Mutations in a minibinder against Coenzyme Q-binding protein COQ10

The target, COQ10 from Gammaproteobacteria: MTTHSIERMLPYHPEFIFDLVADVESYPDFLPFWRQARIHARDGNIYYTDQEIGVGIVQERFRTKTTLNYPTAIHVISSEGFFRGLYMRWGFEPAPGGGCRVKFTQSWKLRSFLKQQLLGLLIVENSHTVMNAFERRAHELYSTCGIQHDHPVPHY

The starting 78-residue minibinder: PERDIRELGLSPRSARAYRQMVRRVRRRFPATPRLREAFVALVRELIRERGAAAFVALWEANGRNPTAFALWLVFHFP

The site is largely hydrophobic. A target helix presents Leu114, Leu118, Leu119, Leu121 and Leu122 among the polar Lys115, Gln117 and Glu125, and beside it lies a patch containing Val55, Val58, Phe82 and Phe83. The starting binder meets the helix with its third helix and spans both surfaces with its fifth. All structures and outcomes here are computed predictions, with no binding measured. Each design is made from and compared with the parent sequence, meaning the best one so far.

Is N62A/T67V/F69L likely to hurt the interaction with the target? Yes, it likely hurts it badly. Binder Thr67 rests against target Val55, which Val67 only grazes. Binder position 62 stays marginal, and position 69 has no steady contact either way. These small changes do not readily explain so large a drop.

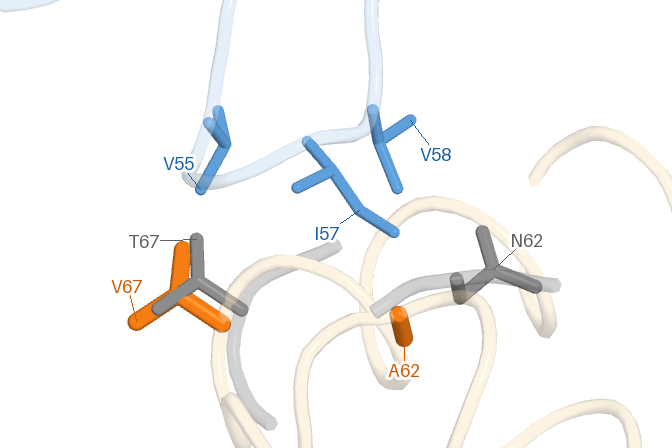
T67V and N62A near target Val55, Ile57 and Val58, with old side chains gray, new ones orange and target residues blue. Here and below, any dashes link polar atoms that lie close in one sampled model; the text goes by what most predictions agree on, which may be fewer bonds.

Is predicted binding preserved, improved or reduced following A61V/L73V? It is reduced. Binder Val61, like the alanine, only brushes target Val58. Binder Val73 gains a backbone hydrogen bond to target Lys115, but the binder's Leu42 and Val74 lose their packing against target Leu118. Valine is a poor helix former, so two more may disturb how the helices sit.

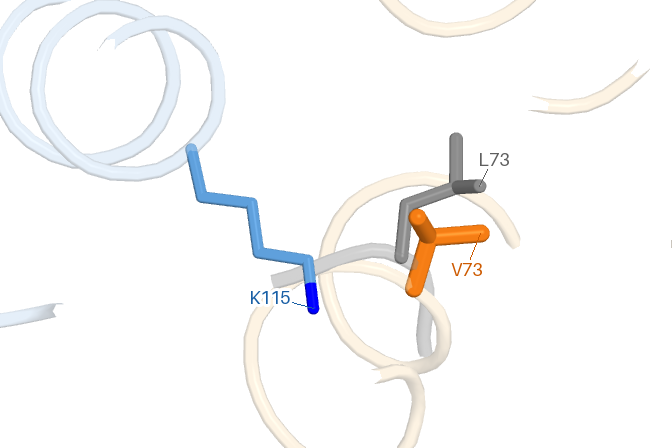
L73V beside target Lys115.

Is complex formation predicted to be favoured or disfavoured by L42Y/L73W/H76M? It is strongly disfavoured, and the binder cannot be placed reliably. In the parent sequence, Leu42 lies against target Leu114, Lys115 and Leu118, and His76 against target Phe82. The bulkier Tyr42 and Trp73 may crowd the interface, though there are no dependable new contacts to confirm this.

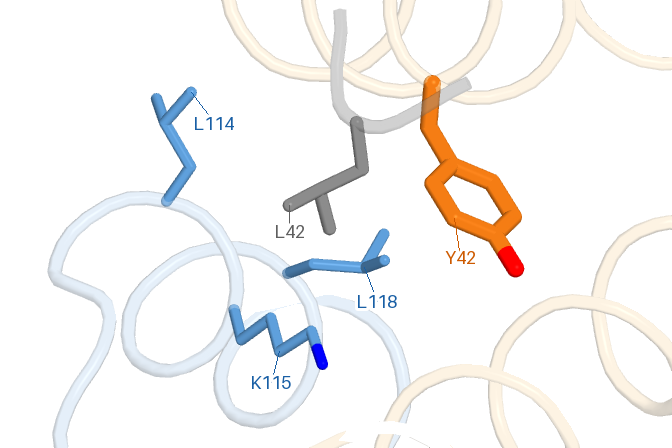
L42Y with target Leu114, Lys115 and Leu118.

Would L42F/A68R/P78K be expected to harm the interaction? Yes, severely. Binder Phe42 keeps the leucine's partners, but nearby Ala38 and Ala41 lose their hold on target Leu118 and Leu114 respectively, as though the ring props the helices apart. Binder Arg68 lies on target Gly54 and Val55 rather than Val55 and Val58, bringing charge to a nonpolar patch. Binder position 78 stays peripheral.

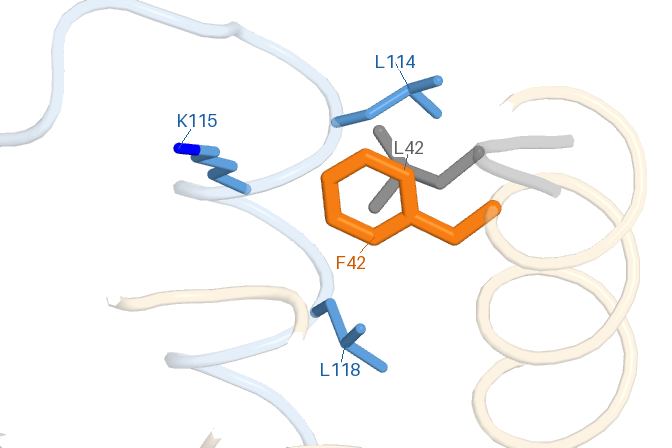
L42F with target Leu114, Lys115 and Leu118.

Does A70G/L71W/V74I preserve, improve or reduce modelled binding? It improves it, and this design becomes the parent sequence. The binder shifts, and in its fifth helix Trp71 reaches target Val55, Phe83, Leu119 and Leu122, where Leu71 meets only Phe82. Binder Ile74 keeps target Leu118 and Leu119 and adds Phe82 and Lys115, with a backbone hydrogen bond to the lysine. Binder Gly70 gives up most of the alanine's contact with target Leu122. The larger side chains plausibly fill the space between the target's helix and its neighbouring patch, though no single mutation can take the credit.

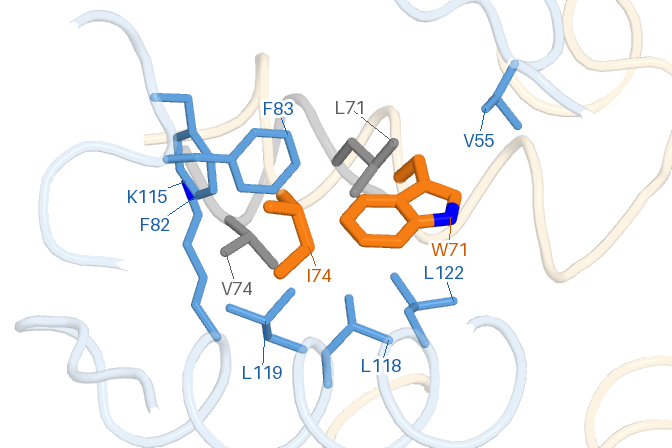
V74I and L71W among target Val55, Phe82, Phe83, Lys115, Leu118, Leu119 and Leu122.

Is the modelled complex favoured or disfavoured by F29D/L35E/F39I? It is heavily disfavoured. The binder's loop residue Phe29 covers target Leu121 and Glu125, whereas Asp29 holds neither. In the binder's third helix, Glu35 keeps target Leu121 but loses Gln117, and Ile39 keeps target Leu118 but loses Leu121. The likely costs are thinner hydrophobic cover and added negative charge near target Glu125.

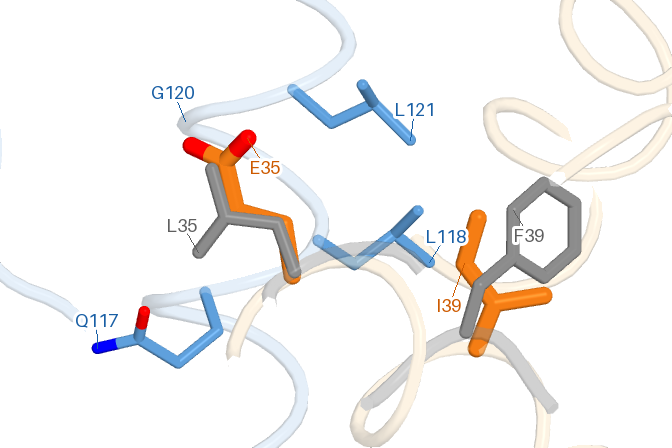
L35E and F39I with target Gln117, Leu118, Gly120 and Leu121.

Is L35V/R36F/L73Q likely to weaken the interaction? Yes, greatly, and no trustworthy arrangement emerges. In the parent sequence, Leu35 contacts target Gln117 and Leu121, Arg36 skims target Leu121, and Leu73 sits on target Leu118. Shortening one leucine and making the other polar may loosen the grip on the target helix.

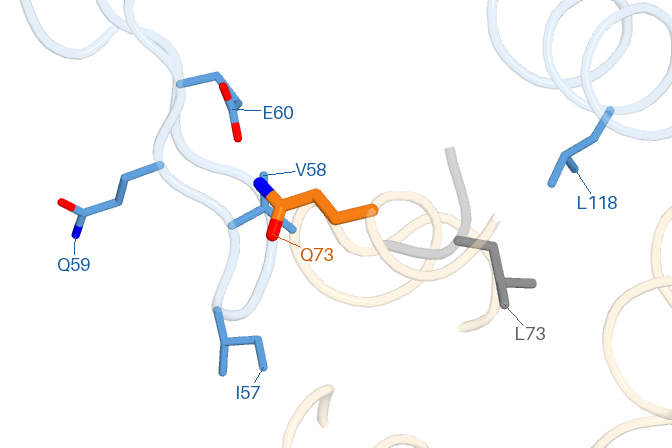
L73Q, overlaid on the parent's pose, with target Ile57, Val58, Gln59, Glu60 and Leu118.

Following R28P/A61L, is computed binding preserved, improved or reduced? It is sharply reduced. Binder Arg28 forms a salt bridge with target Glu125, while Pro28 makes no lasting contact and may also distort the second helix. Binder position 61 touches target Ile57 as either alanine or leucine, so the proline is the likelier cause.

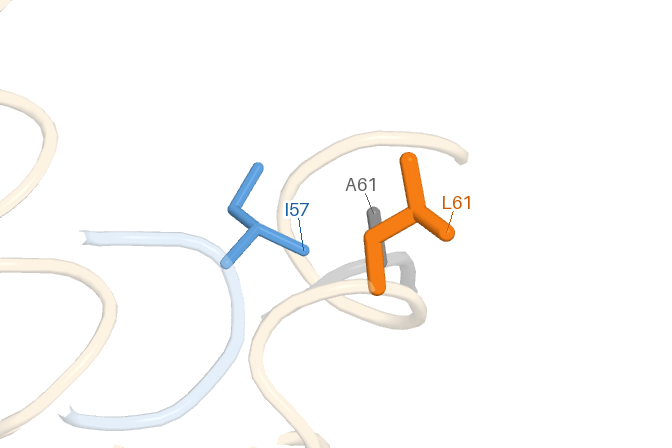
A61L beside target Ile57.

Should E45F/F75H/P78D favour or disfavour complex formation? It should strongly disfavour it, and the binder's placement becomes uncertain. Binder Glu45 and Pro78 hardly reach the target, but Phe75 nestles among target Val58, Glu60, Phe82 and Phe83. A smaller, more polar histidine probably suits that mostly hydrophobic pocket poorly.

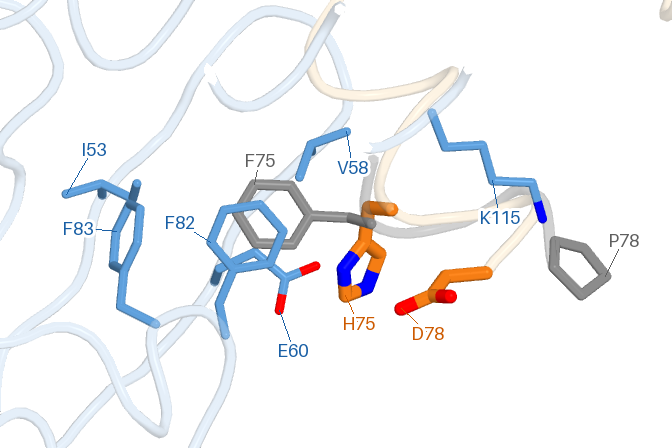
F75H and P78D with target Ile53, Val58, Glu60, Phe82, Phe83 and Lys115.

Is A38V/W71G likely to hurt the interaction? Yes, by a wide margin. Binder Val38 adds target Leu118 to the alanine's partners, Leu114 and Gln117. Binder Gly71, however, loses all the tryptophan's packing and merely grazes target Phe82, and the binder shifts. A gain on the third helix apparently cannot offset the space left on the fifth.

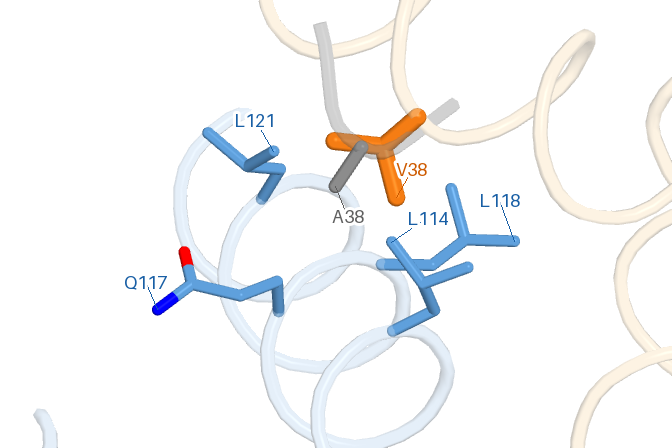
A38V with target Leu114, Gln117, Leu118 and Leu121.

Is predicted binding preserved, improved or reduced by L35R/A53D? It is improved, and both mutations join the parent sequence. Binder Arg35 retains the leucine's contacts with target Gln117 and Leu121 and extends to Gly120, while binder Phe75 picks up target Ile53. Arginine's long stem may pack much as leucine does while leaving its charge in water. Binder position 53 has no steady target contact before or after, although Asp53 could help indirectly.

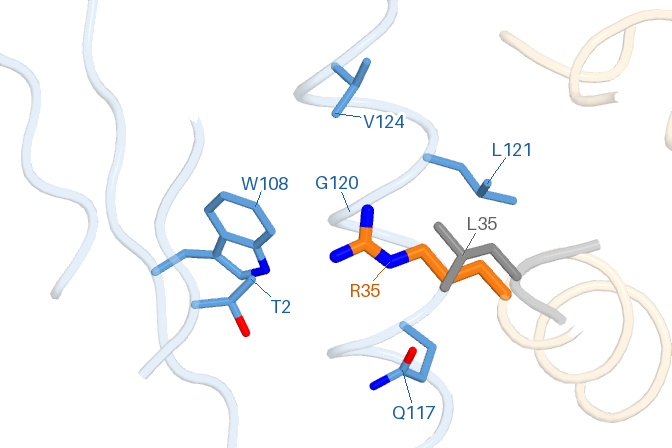
L35R with target Thr2, Trp108, Gln117, Gly120, Leu121 and Val124.

Does the prediction favour or disfavour the complex after R35G/W71L? It disfavours it. Binder Gly35 only skims the target helix on which the arginine lies. Binder Leu71 keeps target Leu122 and finds Val58, but gives up Val55, Phe83 and Leu119. Binder Thr67 also loses a hydrogen bond to target Glu125. Both smaller residues probably leave surface uncovered.

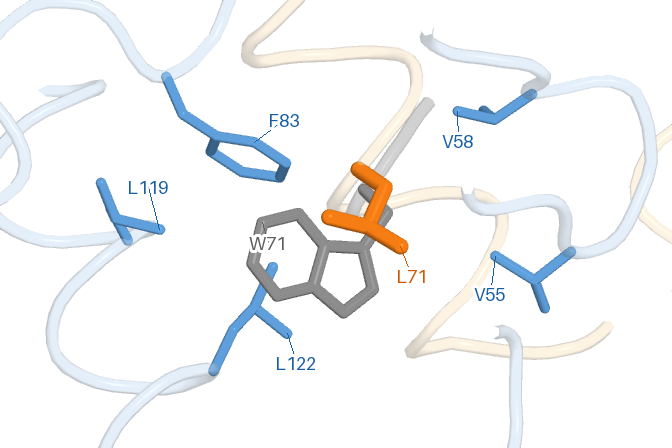
W71L with target Val55, Val58, Phe83, Leu119 and Leu122.

Is R35E/W71L/I74V expected to impair the interaction? Yes, it likely does. Binder Glu35 no longer reaches target Gly120, Leu71 loses target Phe83 and Leu119, and Val74 loses its packing against target Phe82 and Lys115 while keeping the backbone hydrogen bond. Each side chain is smaller, so reduced reach is a reasonable explanation, and the charge reversal may contribute.

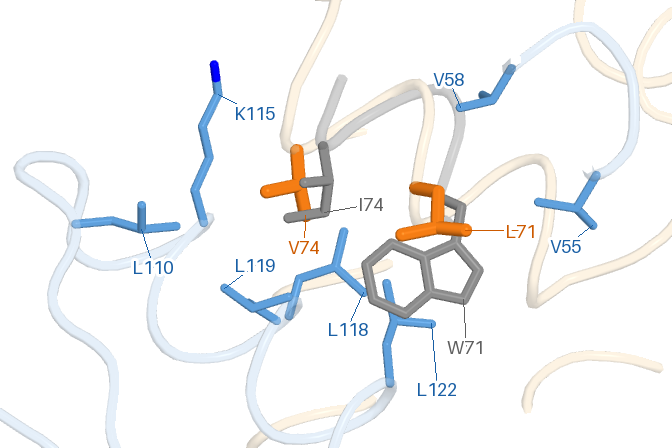
I74V and W71L with target Val55, Val58, Lys115, Leu118, Leu119 and Leu122.

Does L58G/T67V preserve, improve or reduce computed binding? It reduces it. Valine matches threonine in shape but lacks its hydroxyl, and binder Val67 loses the hydrogen bond to target Glu125, only brushing Leu122. Binder Gly58 drops a faint contact with target Ile57 and may loosen the fourth helix. The hydrogen bond from binder His76 to target Glu60 also disappears, so lost polar pairing is a plausible cause.

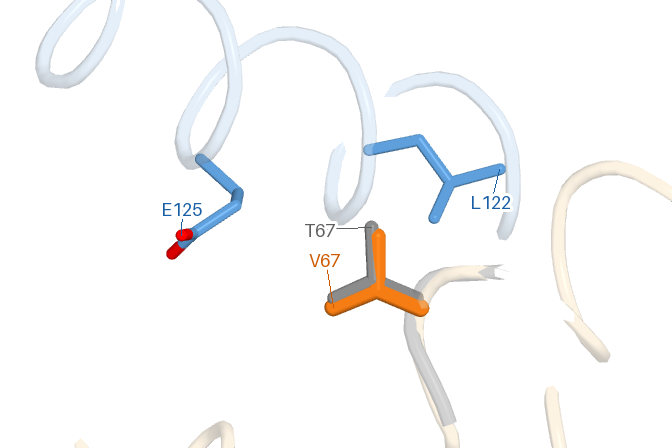
T67V with target Leu122 and Glu125.

Is complex formation expected to be favoured or disfavoured by F39I/F75H? It is strongly disfavoured. Binder Ile39 still meets target Leu118 and Leu121. Binder His75 keeps target Val58 and hydrogen bonds to Glu60, but leaves Ile53, Phe82 and Phe83, while binder His76 loses its own bond to that glutamate. The design seems to surrender hydrophobic packing merely to swap one hydrogen bond for another.

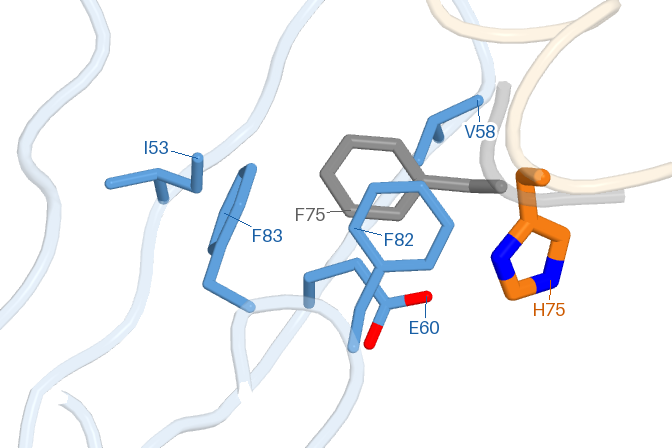
F75H with target Ile53, Val58, Glu60, Phe82 and Phe83.

Is R28P/I74R/F77Y likely to damage the interaction? Yes, severely, with no reliable bound arrangement. Binder Pro28 cannot form the salt bridge to target Glu125, and Arg74 would put a charge among target Phe82, Leu118 and Leu119, next to the positive Lys115. Either could account for the result. Binder Phe77 holds that lysine through a backbone hydrogen bond, which tyrosine could in principle keep.

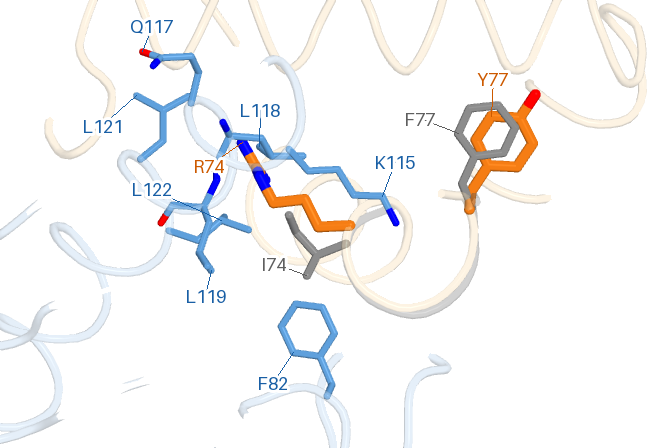
I74R and F77Y, overlaid on the parent's pose, with target Phe82, Lys115, Gln117, Leu118, Leu119, Leu121 and Leu122.

The best design overall carries L35R/A53D/A70G/L71W/I74 in place of Val74, that is, A70G/L71W/V74I followed by L35R/A53D. It has a confidently modelled interface and is predicted to do far better than the start: PERDIRELGLSPRSARAYRQMVRRVRRRFPATPRRREAFVALVRELIRERGADAFVALWEANGRNPTAFGWWLIFHFP

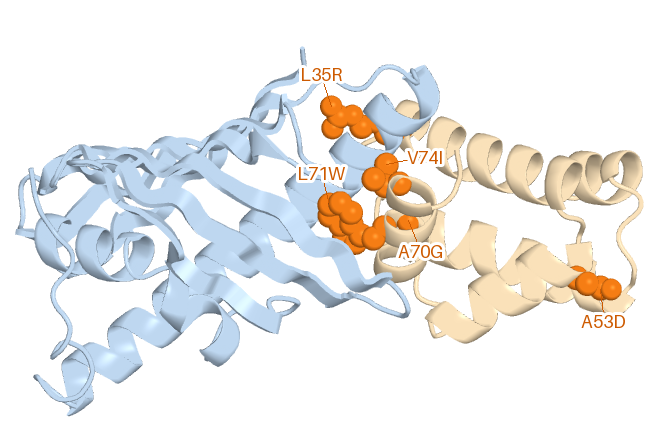
The whole final complex, with the target pale blue, the binder pale orange and the side chains that differ from the start as orange spheres.

Against this target, the predictions favour a hydrophobic core on the binder's fifth helix. Trp71 bridges the target's leucine-rich helix and the adjacent patch, Ile74 reaches target Phe82, Leu118 and Leu119, and Phe75 lies against target Phe82 and Phe83. Along the target helix, they favour a long side chain such as arginine at binder position 35, supported by the nonpolar Phe29, Phe39, Leu42 and Leu73. Polar partners complete the interface: binder Arg28 and Thr67 with target Glu125, binder His76 with target Glu60, and backbone hydrogen bonds from binder Ile74 and Phe77 to target Lys115.

Because every design changes several residues, each preference is an inference. With that caution, the predictions argue against shrinking binder Trp71, putting polar or charged residues at 74 or 75, placing aromatic rings at 42, removing the partners of target Glu125, or trading hydrophobic packing for a hydrogen bond.